# Fitting a Minibinder to a Pvc16 N-terminal Domain

We begin with a 63-residue binder, built from three helices and lying across a bacterial Pvc16 N-terminal domain-containing protein.

Here is the target: MNGDALFRVTRTLRERLEQVTGPGKVFVGPLDDPHAAGASLILFLYRILPNRDLRNHEHRVPSDLPPPPLVIFRNALPLDLYYLVTVGNTADEQEEILLQTLGAAMQLLQLEPELSGMGVGYETMHVSLEPLTTEETSRIWALFPTANYRTSVAYLASPVWLDPKLPEAEGPPVVKDSLDVGAGIGLDKV

And here is the starting binder: MSYAEPVMEFVIDQLMEDIRENPEWLEDFGFSEEGYSNESFREYFQEEFDAYNEMIDEMNAEQ

Computed backbone of the complex, before any changes:
């Protein structure tokens, strides 16, 4: 759309985590940034991959006018975004309090795993716990030699669409079964 | 230094490693196996990372 998909998803995740920490207590950035001092949690985007399940699909976006016309991006790239959520980088907080904060964040994301609404363009994106292997954990933290390992969990946010600057087509208003002659479910124009 | 700039370089380095193990993903970016580099991905994601860096720095500064 306008080149801010990564930011919008990251901001929406930060806002969700701030429901647990309170405002201004989630630092977004690299694990060793001294500006993270005083944060309760750190949110770090550590990996971006193409989404294999959606690679052959168009990004079909309703407009904001009722009935919403369909905007079609045929060369859009669907992405999986991988985030690390760690306990904060402060010497003055008790570790027990920081661990309780991380646990509450995990509980919130498990109970409310879908992000939707204006912050994500009225599309639904799913956030799920991503298992970290010992190898992955070591690789991530080895790149931040001035930071000690902190308790962390990883999350996958998917799908996140990178749209080309211009759509290829505008379709009729979004009405199931009338959008696509010959397709199975009627949501896809291929 | 921007709060978000090291994140961009970390992500590009990780993507280069992932593609080395899964070269089929180059098609998703429109690259050939002989025609890509870290700079190719910086250019591909330039608008996204520019927006990310500017807006994230602003968000983190608002404590």
């Amino acid at each position: 759309m306008n080149g801010d998909a990564l930011f919008r998803v990251t901001r929406t995740l930060r806002e969700r985590l701030e429901q647990v920490t309170g405002p201004g207590k989630v630092f977004v950035g690299p694990l060793d940034d001294p500006h993270a001092a005083g944060a309760s949690l750190i949110l770090f985007l550590y990996r971006i991959l193409p989404n294999r399940d959606l690679r052959n699909h168009e990004h079909r976006v309703p407009s904001d006018l009722p009935p919403p016309p369909l905007v079609i991006f045929r060369n859009a790239l669907p992405l999986d975004l991988y985030y690390l959520v760690t306990v904060g980088n402060t010497a003055d907080e008790q570790e027990e309090i920081l661990l309780q904060t991380l646990g509450a964040a995990m509980q919130l994301l498990q109970l409310e795993p879908e992000l939707s609404g204006m912050g994500v363009g009225y599309e639904t994106m799913h956030v799920s716990l991503e298992p970290l292997t010992t190898e992955e954990t070591s690789r991530i933290w080895a790149l931040f030699p001035t930071a000690n390992y902190r308790t962390s969990v990883a999350y996958l946010a998917s799908p996140v669409w990178l749209d080309p600057k211009l759509p290829e087509a505008e379709g009729p208003p979004v009405v199931k079964d009338s959008l696509d002659v010959g397709a199975g479910i009627g949501l896809d124009k291929v | 230094m921007s709060y978000a700039e090291p994140v961009m370089e970390f992500v590009i380095d990780q993507l280069m490693e992932d593609i080395r193990e899964n070269p089929e993903w180059l098609e998703d970016f429109g690259f050939s196996e002989e025609g890509y580099s870290n700079e190719s991905f910086r250019e591909y994601f330039q608008e996204e990372f520019d927006a990310y860096n500017e807006m994230i720095d602003e968000m983190n500064a608002e404590q």

The binder's first helix follows the target strand running from Phe44 to Leu49. Its second meets the target's Pro50, Arg52 and Arg55, and its third rests against the target helix carrying Leu6, Phe7 and Thr10.

All the structures and effects we discuss come from computer prediction, and real binding may differ. Each candidate mutates the incumbent, our best binder so far, and is compared with it.

## 1. p.Val11Thr and p.Phe49Asn

Binder Val11 sits against the target's Leu45, Tyr46 and Ile48, while Phe49, on the third helix, touches target Leu6. According to the prediction, changing both makes the candidate bind far worse than the incumbent.

No reliable placement on the target emerges, so we have no new contacts to inspect. Making two hydrophobic contacts polar is probably costly, but we cannot divide the blame.

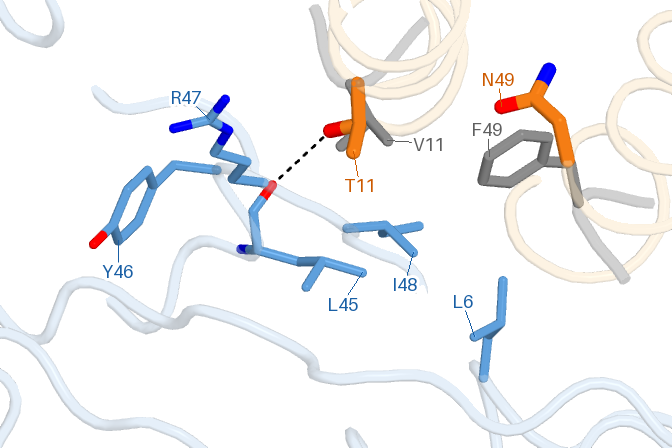
Here are p.Val11Thr and p.Phe49Asn, with old side chains gray, new ones orange, and target Leu6, Leu45, Tyr46 and Ile48 blue. Throughout, dashed lines are the polar contacts of just the one model drawn; the description keeps to bonds found in a majority of the models.

## 2. p.Phe10Trp

Binder Phe10, on the first helix, nestles among the target's Phe44, Tyr46, Ile140, Leu143 and Phe144. For the tryptophan variant, the forecast is no gain, no loss.

The larger ring keeps only target Tyr46 and Leu143. Its broad aromatic face may compensate for the lost partners.

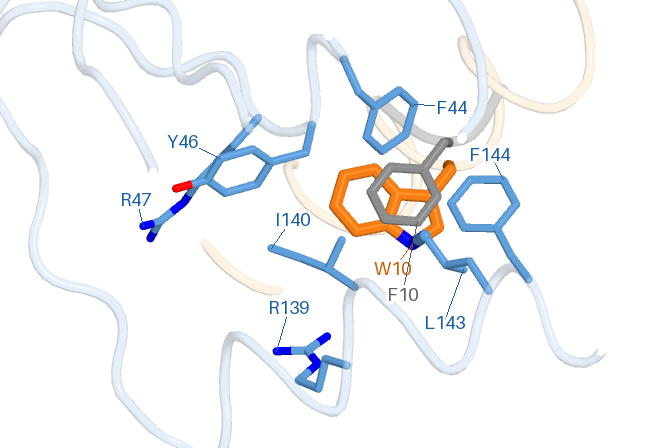
We see p.Phe10Trp among target Phe44, Tyr46, Ile140, Leu143 and Phe144.

## 3. p.Met55Ala

On the third helix, binder Met55 leans against target Phe7. Think of p.Met55Ala as neutral for predicted binding.

Alanine still reaches that ring, which suggests that the rest of the methionine contributes little.

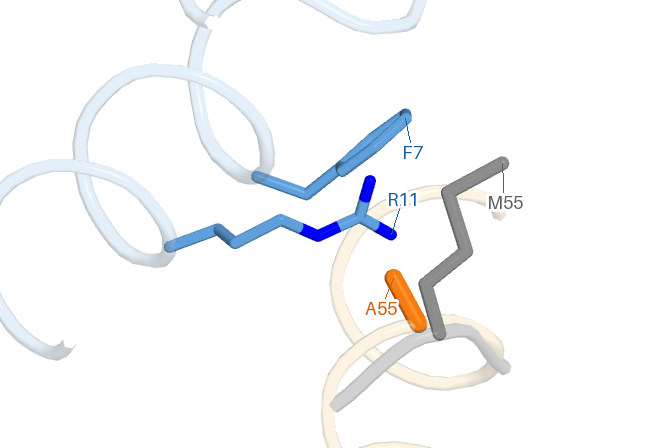
This is p.Met55Ala beside target Phe7 and Arg11.

## 4. p.Gln14Asn

Binder Gln14 lies along target Arg47. When you shorten it to asparagine, predicted affinity holds.

The new amide hydrogen-bonds to the target's Arg139 and Tyr46 backbone. Such bonds often just replace bonds to water, which may be why the incumbent stays.

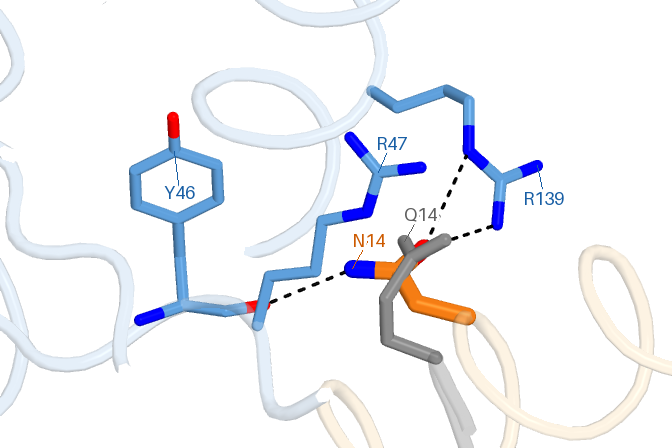
Here p.Gln14Asn appears with target Tyr46, Arg47 and Arg139.

## 5. p.Phe45Ala

Binder Phe45 reaches from the third helix to target Leu162. The prediction has the alanine variant binding worse than the incumbent.

Alanine makes no lasting target contact, and the binder settles differently, with its Tyr44 now meeting target Leu162. The missing ring probably leaves a hydrophobic gap that this rearrangement cannot fill.

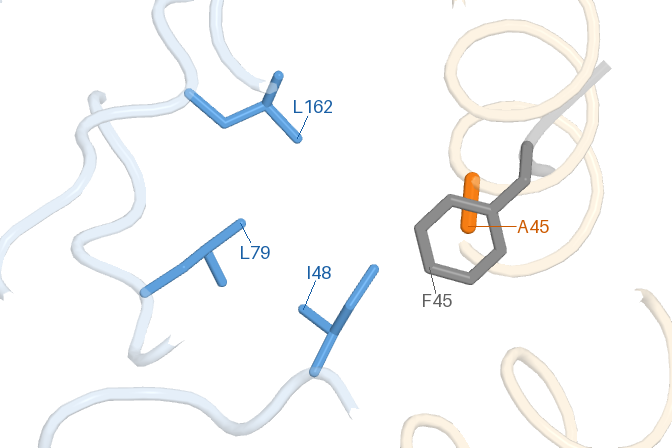
We see p.Phe45Ala near target Ile48, Leu79 and Leu162.

## 6. p.Phe10Met and p.Glu48Leu

This candidate changes Phe10, in its hydrophobic cluster, and Glu48, which touches target Leu162 and hydrogen-bonds to the backbone of target Asp4, Ala5 and Leu6. The pair is one to drop, as predicted binding is weaker.

The binder moves, and Met10 retains only target Leu143. Leu48 touches the target's Asn2, Gly3, Leu6 and Leu162 but cannot make those hydrogen bonds. A carboxylate suits the exposed backbone NH groups at the start of a helix, so losing it plausibly hurts, though the missing ring could too.

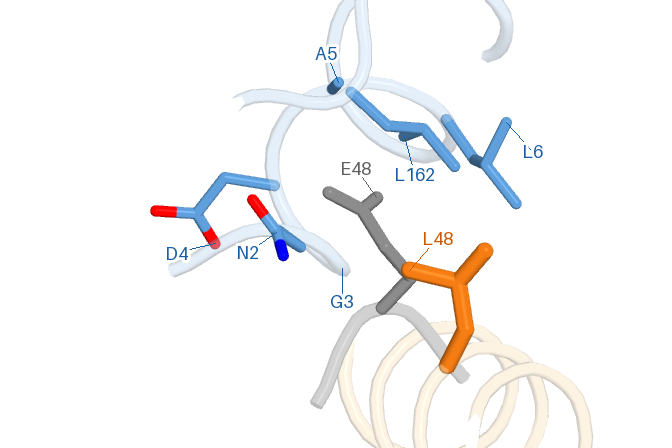
This view shows p.Glu48Leu with target Gly3, Asp4, Ala5, Leu6 and Leu162.

## 7. p.Met59Lys

Late in the third helix, binder Met59 touches the target's Phe7, Arg11 and Arg14. Think of lysine here as leaving predicted binding about where it was.

It keeps only target Arg14. Even a positive charge near arginines is tolerated, perhaps because its tip can escape into water.

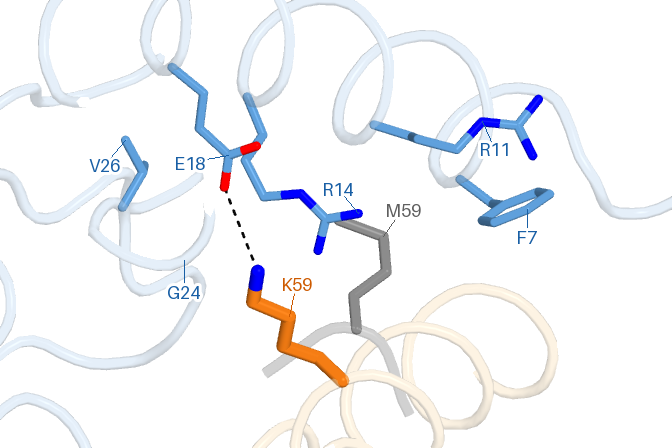
Here is p.Met59Lys near target Phe7, Arg11 and Arg14.

## 8. p.Arg42Lys and p.Met59Leu

We change Met59 again, along with binder Arg42, which has no persistent target partner. When you put in both mutations, computed affinity stays about level.

Lys42 also stays clear of the target, while Leu59 meets target Arg14 and Val28. Position 59 looks permissive, and we keep the starting sequence.

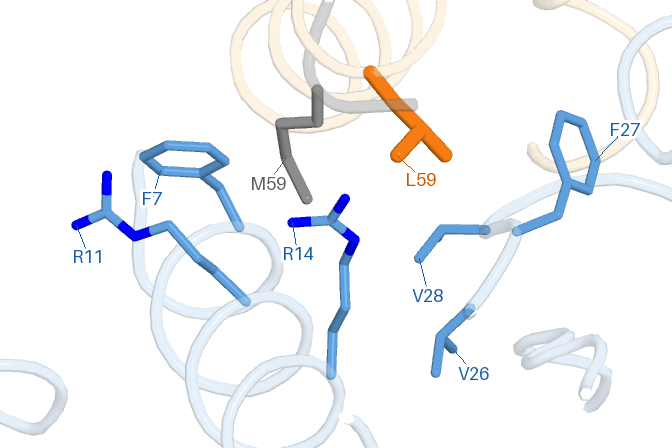
We see p.Met59Leu with target Phe7, Arg11, Arg14 and Val28.

## 9. p.Gln63Asn

The binder's last residue, Gln63, only grazes target Gly24 and His35. According to the prediction, the asparagine variant binds better, and it becomes the incumbent.

Asn63 settles against target Gly24, perhaps because the shorter amide fits more neatly. Elsewhere, binder Glu27 and Asp28 form salt bridges with target Arg55 and Arg52, respectively. Each bridge also appears in an earlier neutral candidate, so the contacts explain this gain only weakly.

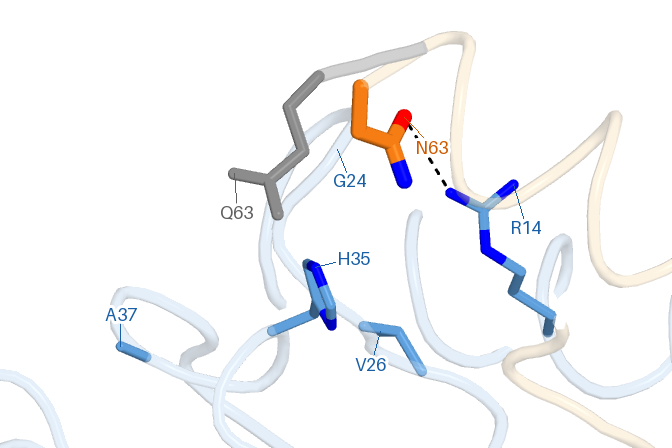
This is p.Gln63Asn near target Gly24 and His35.

## 10. p.Phe10Tyr

In our new incumbent, Phe10 touches the target's Phe44, Tyr46, Leu143 and Phe144. The tyrosine variant is one to set aside, with poorer predicted binding.

Tyr10 meets only target Arg139 and Leu143, and binder Val7 and Val11 lose target Leu45. Since the bigger tryptophan is tolerated, the trouble is probably the polar hydroxyl at the ring's tip.

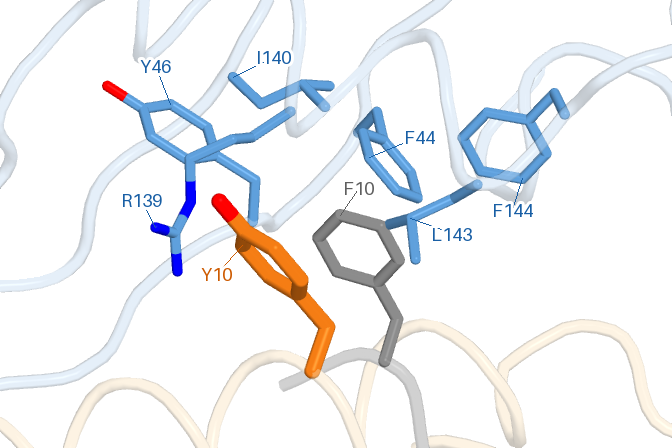
Here p.Phe10Tyr appears among target Phe44, Tyr46, Arg139, Leu143 and Phe144.

## 11. p.Val11Tyr

We return to binder Val11, against target Leu45, Tyr46 and Ile48, and this time change it alone. Think of tyrosine here as a large downgrade to predicted binding.

It gains a hydrogen bond to the backbone of target Leu45 but loses target Ile48, while binder Val7 loses target Gly29 and Leu45. The ring likely crowds a spot suited to a compact, nonpolar side chain.

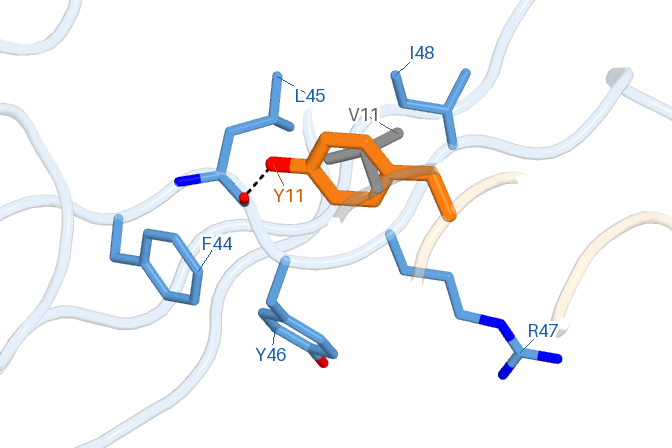
We see p.Val11Tyr along the target strand from Phe44 to Ile48.

## 12. p.Tyr52Phe

Binder Tyr52, on the third helix, covers the target's Leu6, Phe7 and Thr10. When you remove its hydroxyl, predicted affinity falls.

Phenylalanine keeps the same partners, so the local contacts don't explain the loss. The hydroxyl may provide a polar interaction, a possibility suggested by its hydrogen bond to target Thr10 in candidate 6.

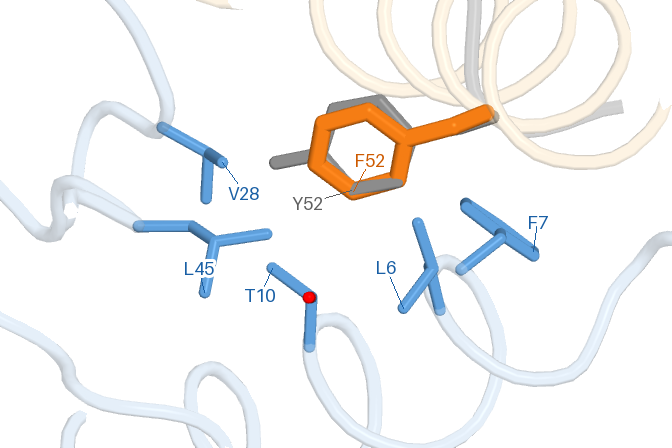
This is p.Tyr52Phe with target Leu6, Phe7 and Thr10.

## 13. p.Leu15Tyr

On the first helix, binder Leu15 just brushes target Ile48 and Leu49. The prediction is that the tyrosine variant binds far worse than the incumbent.

Tyr15 makes fuller contact with both and adds target Pro50, while binder Val7 loses target Gly29 and Leu45. More local contact need not mean a better fit: the bulky ring may disturb how the helix sits.

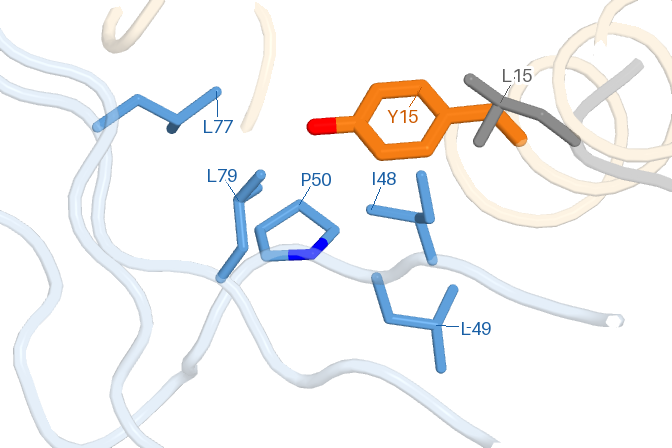
Here is p.Leu15Tyr beside target Ile48, Leu49 and Pro50.

## 14. p.Glu24Gln

Binder Glu24, on the second helix, is only loosely in touch with target Arg52 in this incumbent. The glutamine variant is expected to bring neither gain nor loss.

It lies against that arginine and hydrogen-bonds to it, so a neutral polar group seems to serve as well as a charge. We keep the glutamate.

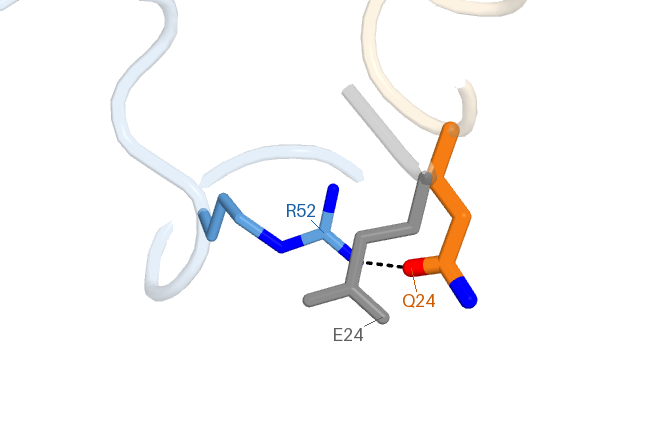
We see p.Glu24Gln next to target Arg52.

## 15. p.Tyr3Leu and p.Glu48Arg

Binder Tyr3, ahead of the first helix, touches target Phe27 and His35, while Glu48 hydrogen-bonds to the backbone at the start of the target's first helix. Think of this pair as a major setback for predicted binding.

The binder repositions, with Leu3 hardly reaching target Asp32. Arg48 keeps target Leu162 and bonds to the backbone of target Asp163, abandoning the helix. A positive charge should suit that helix end poorly, although we cannot separate its effect from the leucine's.

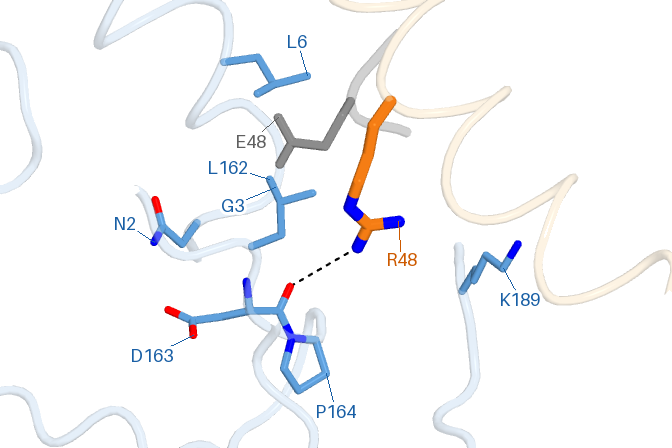
This view shows p.Glu48Arg with target Gly3, Leu6, Leu162 and Asp163.

## 16. p.Asp18Glu

Binder Asp18, on the first helix, forms a salt bridge with target Arg47 and touches target Leu49. When you lengthen it to glutamate, predicted affinity rises, and we have a new incumbent.

Glu18 keeps the leucine but gives up the salt bridge. Binder Gln14 now hydrogen-bonds to target Arg47 and the Tyr46 backbone, and binder Phe10 gains target Arg139. The benefit may come from this resettling, or from glutamate's greater preference for helices.

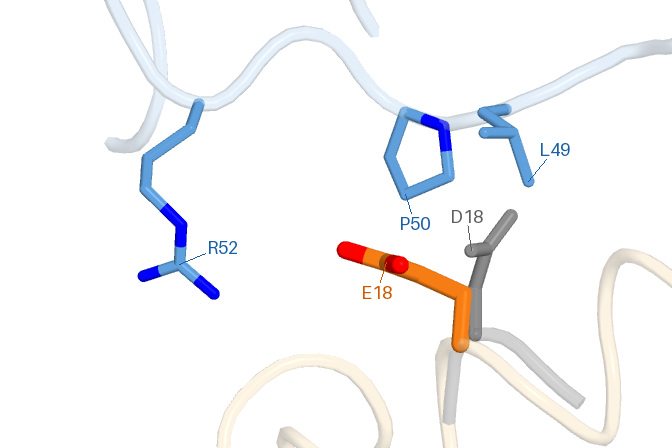
Here is p.Asp18Glu near target Leu49, Pro50 and Arg52, with the old binder laid onto the new pose.

## 17. p.Phe10Leu and p.Glu18Gln

Binder Phe10 now touches target Arg139, Ile140 and Leu143, and Glu18 rests against target Leu49. According to the prediction, changing both gives far weaker binding than the incumbent's.

Leu10 keeps only target Leu143. Gln18 retains its partner, but binder Asn22 loses its hydrogen bond to target Arg52. Leucine may underfill the site, as methionine may have, but the lost negative charge could also matter.

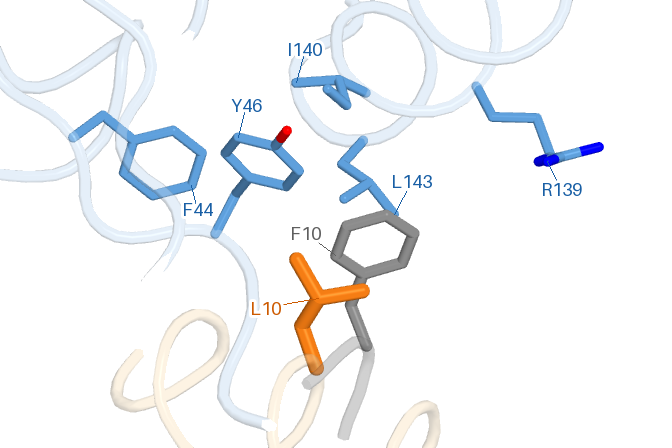
We see p.Phe10Leu with target Arg139, Ile140 and Leu143.

## 18. p.Trp25Tyr and p.Ile56Val

Binder Trp25, on the second helix, spreads over target Pro50, Asn51, Arg52 and Arg55. Ile56, on the third, touches target Phe7 and Val28. This variant is a keeper, predicted to bind better.

Tyr25 lets go of target Asn51 only, Val56 keeps both partners, and binder Phe29 gains target Pro50. Slightly smaller side chains may let the helices seat more comfortably, but neither mutation is tested alone.

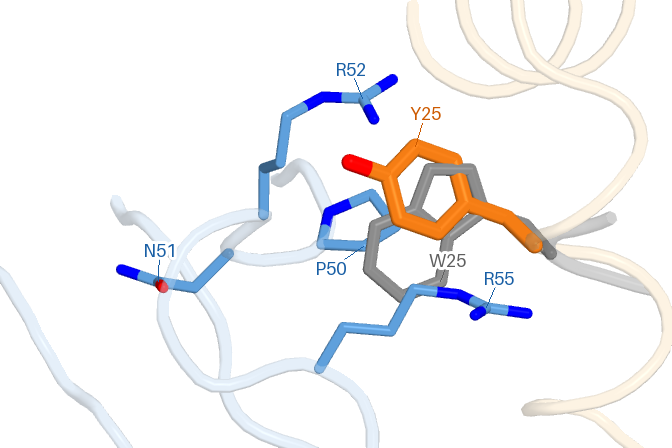
This is p.Trp25Tyr with target Pro50, Asn51, Arg52 and Arg55.

## What this target wants

Our best design carries p.Asp18Glu, p.Trp25Tyr, p.Ile56Val and p.Gln63Asn. Its interface is modelled with confidence, and it is predicted to bind far better than the starting design.

Here is its sequence: MSYAEPVMEFVIDQLMEEIRENPEYLEDFGFSEEGYSNESFREYFQEEFDAYNEMVDEMNAEN

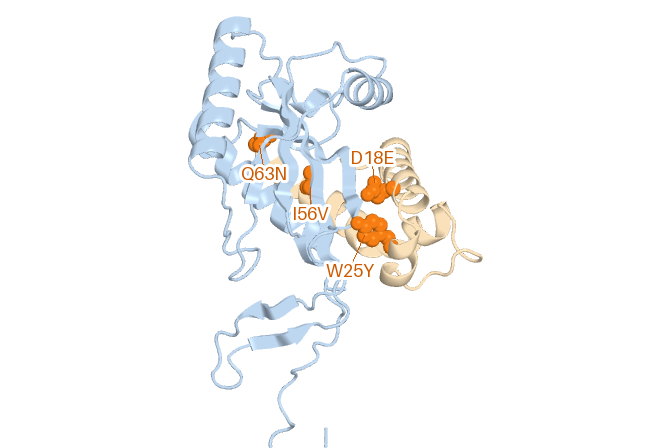
The whole final complex shows the target in pale blue, the binder in pale orange, and the side chains that differ from the start as orange spheres.

Along the binder's first helix, the predictions favor phenylalanine or tryptophan at 10, facing target Leu143, with valine at 11 and leucine at 15 against the target strand. Tyrosine is the substitution to avoid at all three. Glutamate is preferred to aspartate at 18.

On the third helix, they favor the Phe45 ring against target Leu162 and Tyr52, hydroxyl included, over target Leu6, Phe7 and Thr10. Glu48 appears to cap that target helix and Phe49 covers its Leu6. Both look worth keeping, though the evidence comes only from paired mutations.

Around target Arg52 and Arg55, the favored design offers acidic and polar groups alongside Tyr25, a residue supported only in combination with Val56. Asparagine is preferred at 63, while binder positions 14, 24, 55 and 59 tolerate the changes tried. Overall, the predictions favor modest adjustments of size, and warn against crowding the target's strand or stripping away the binder's central aromatic rings.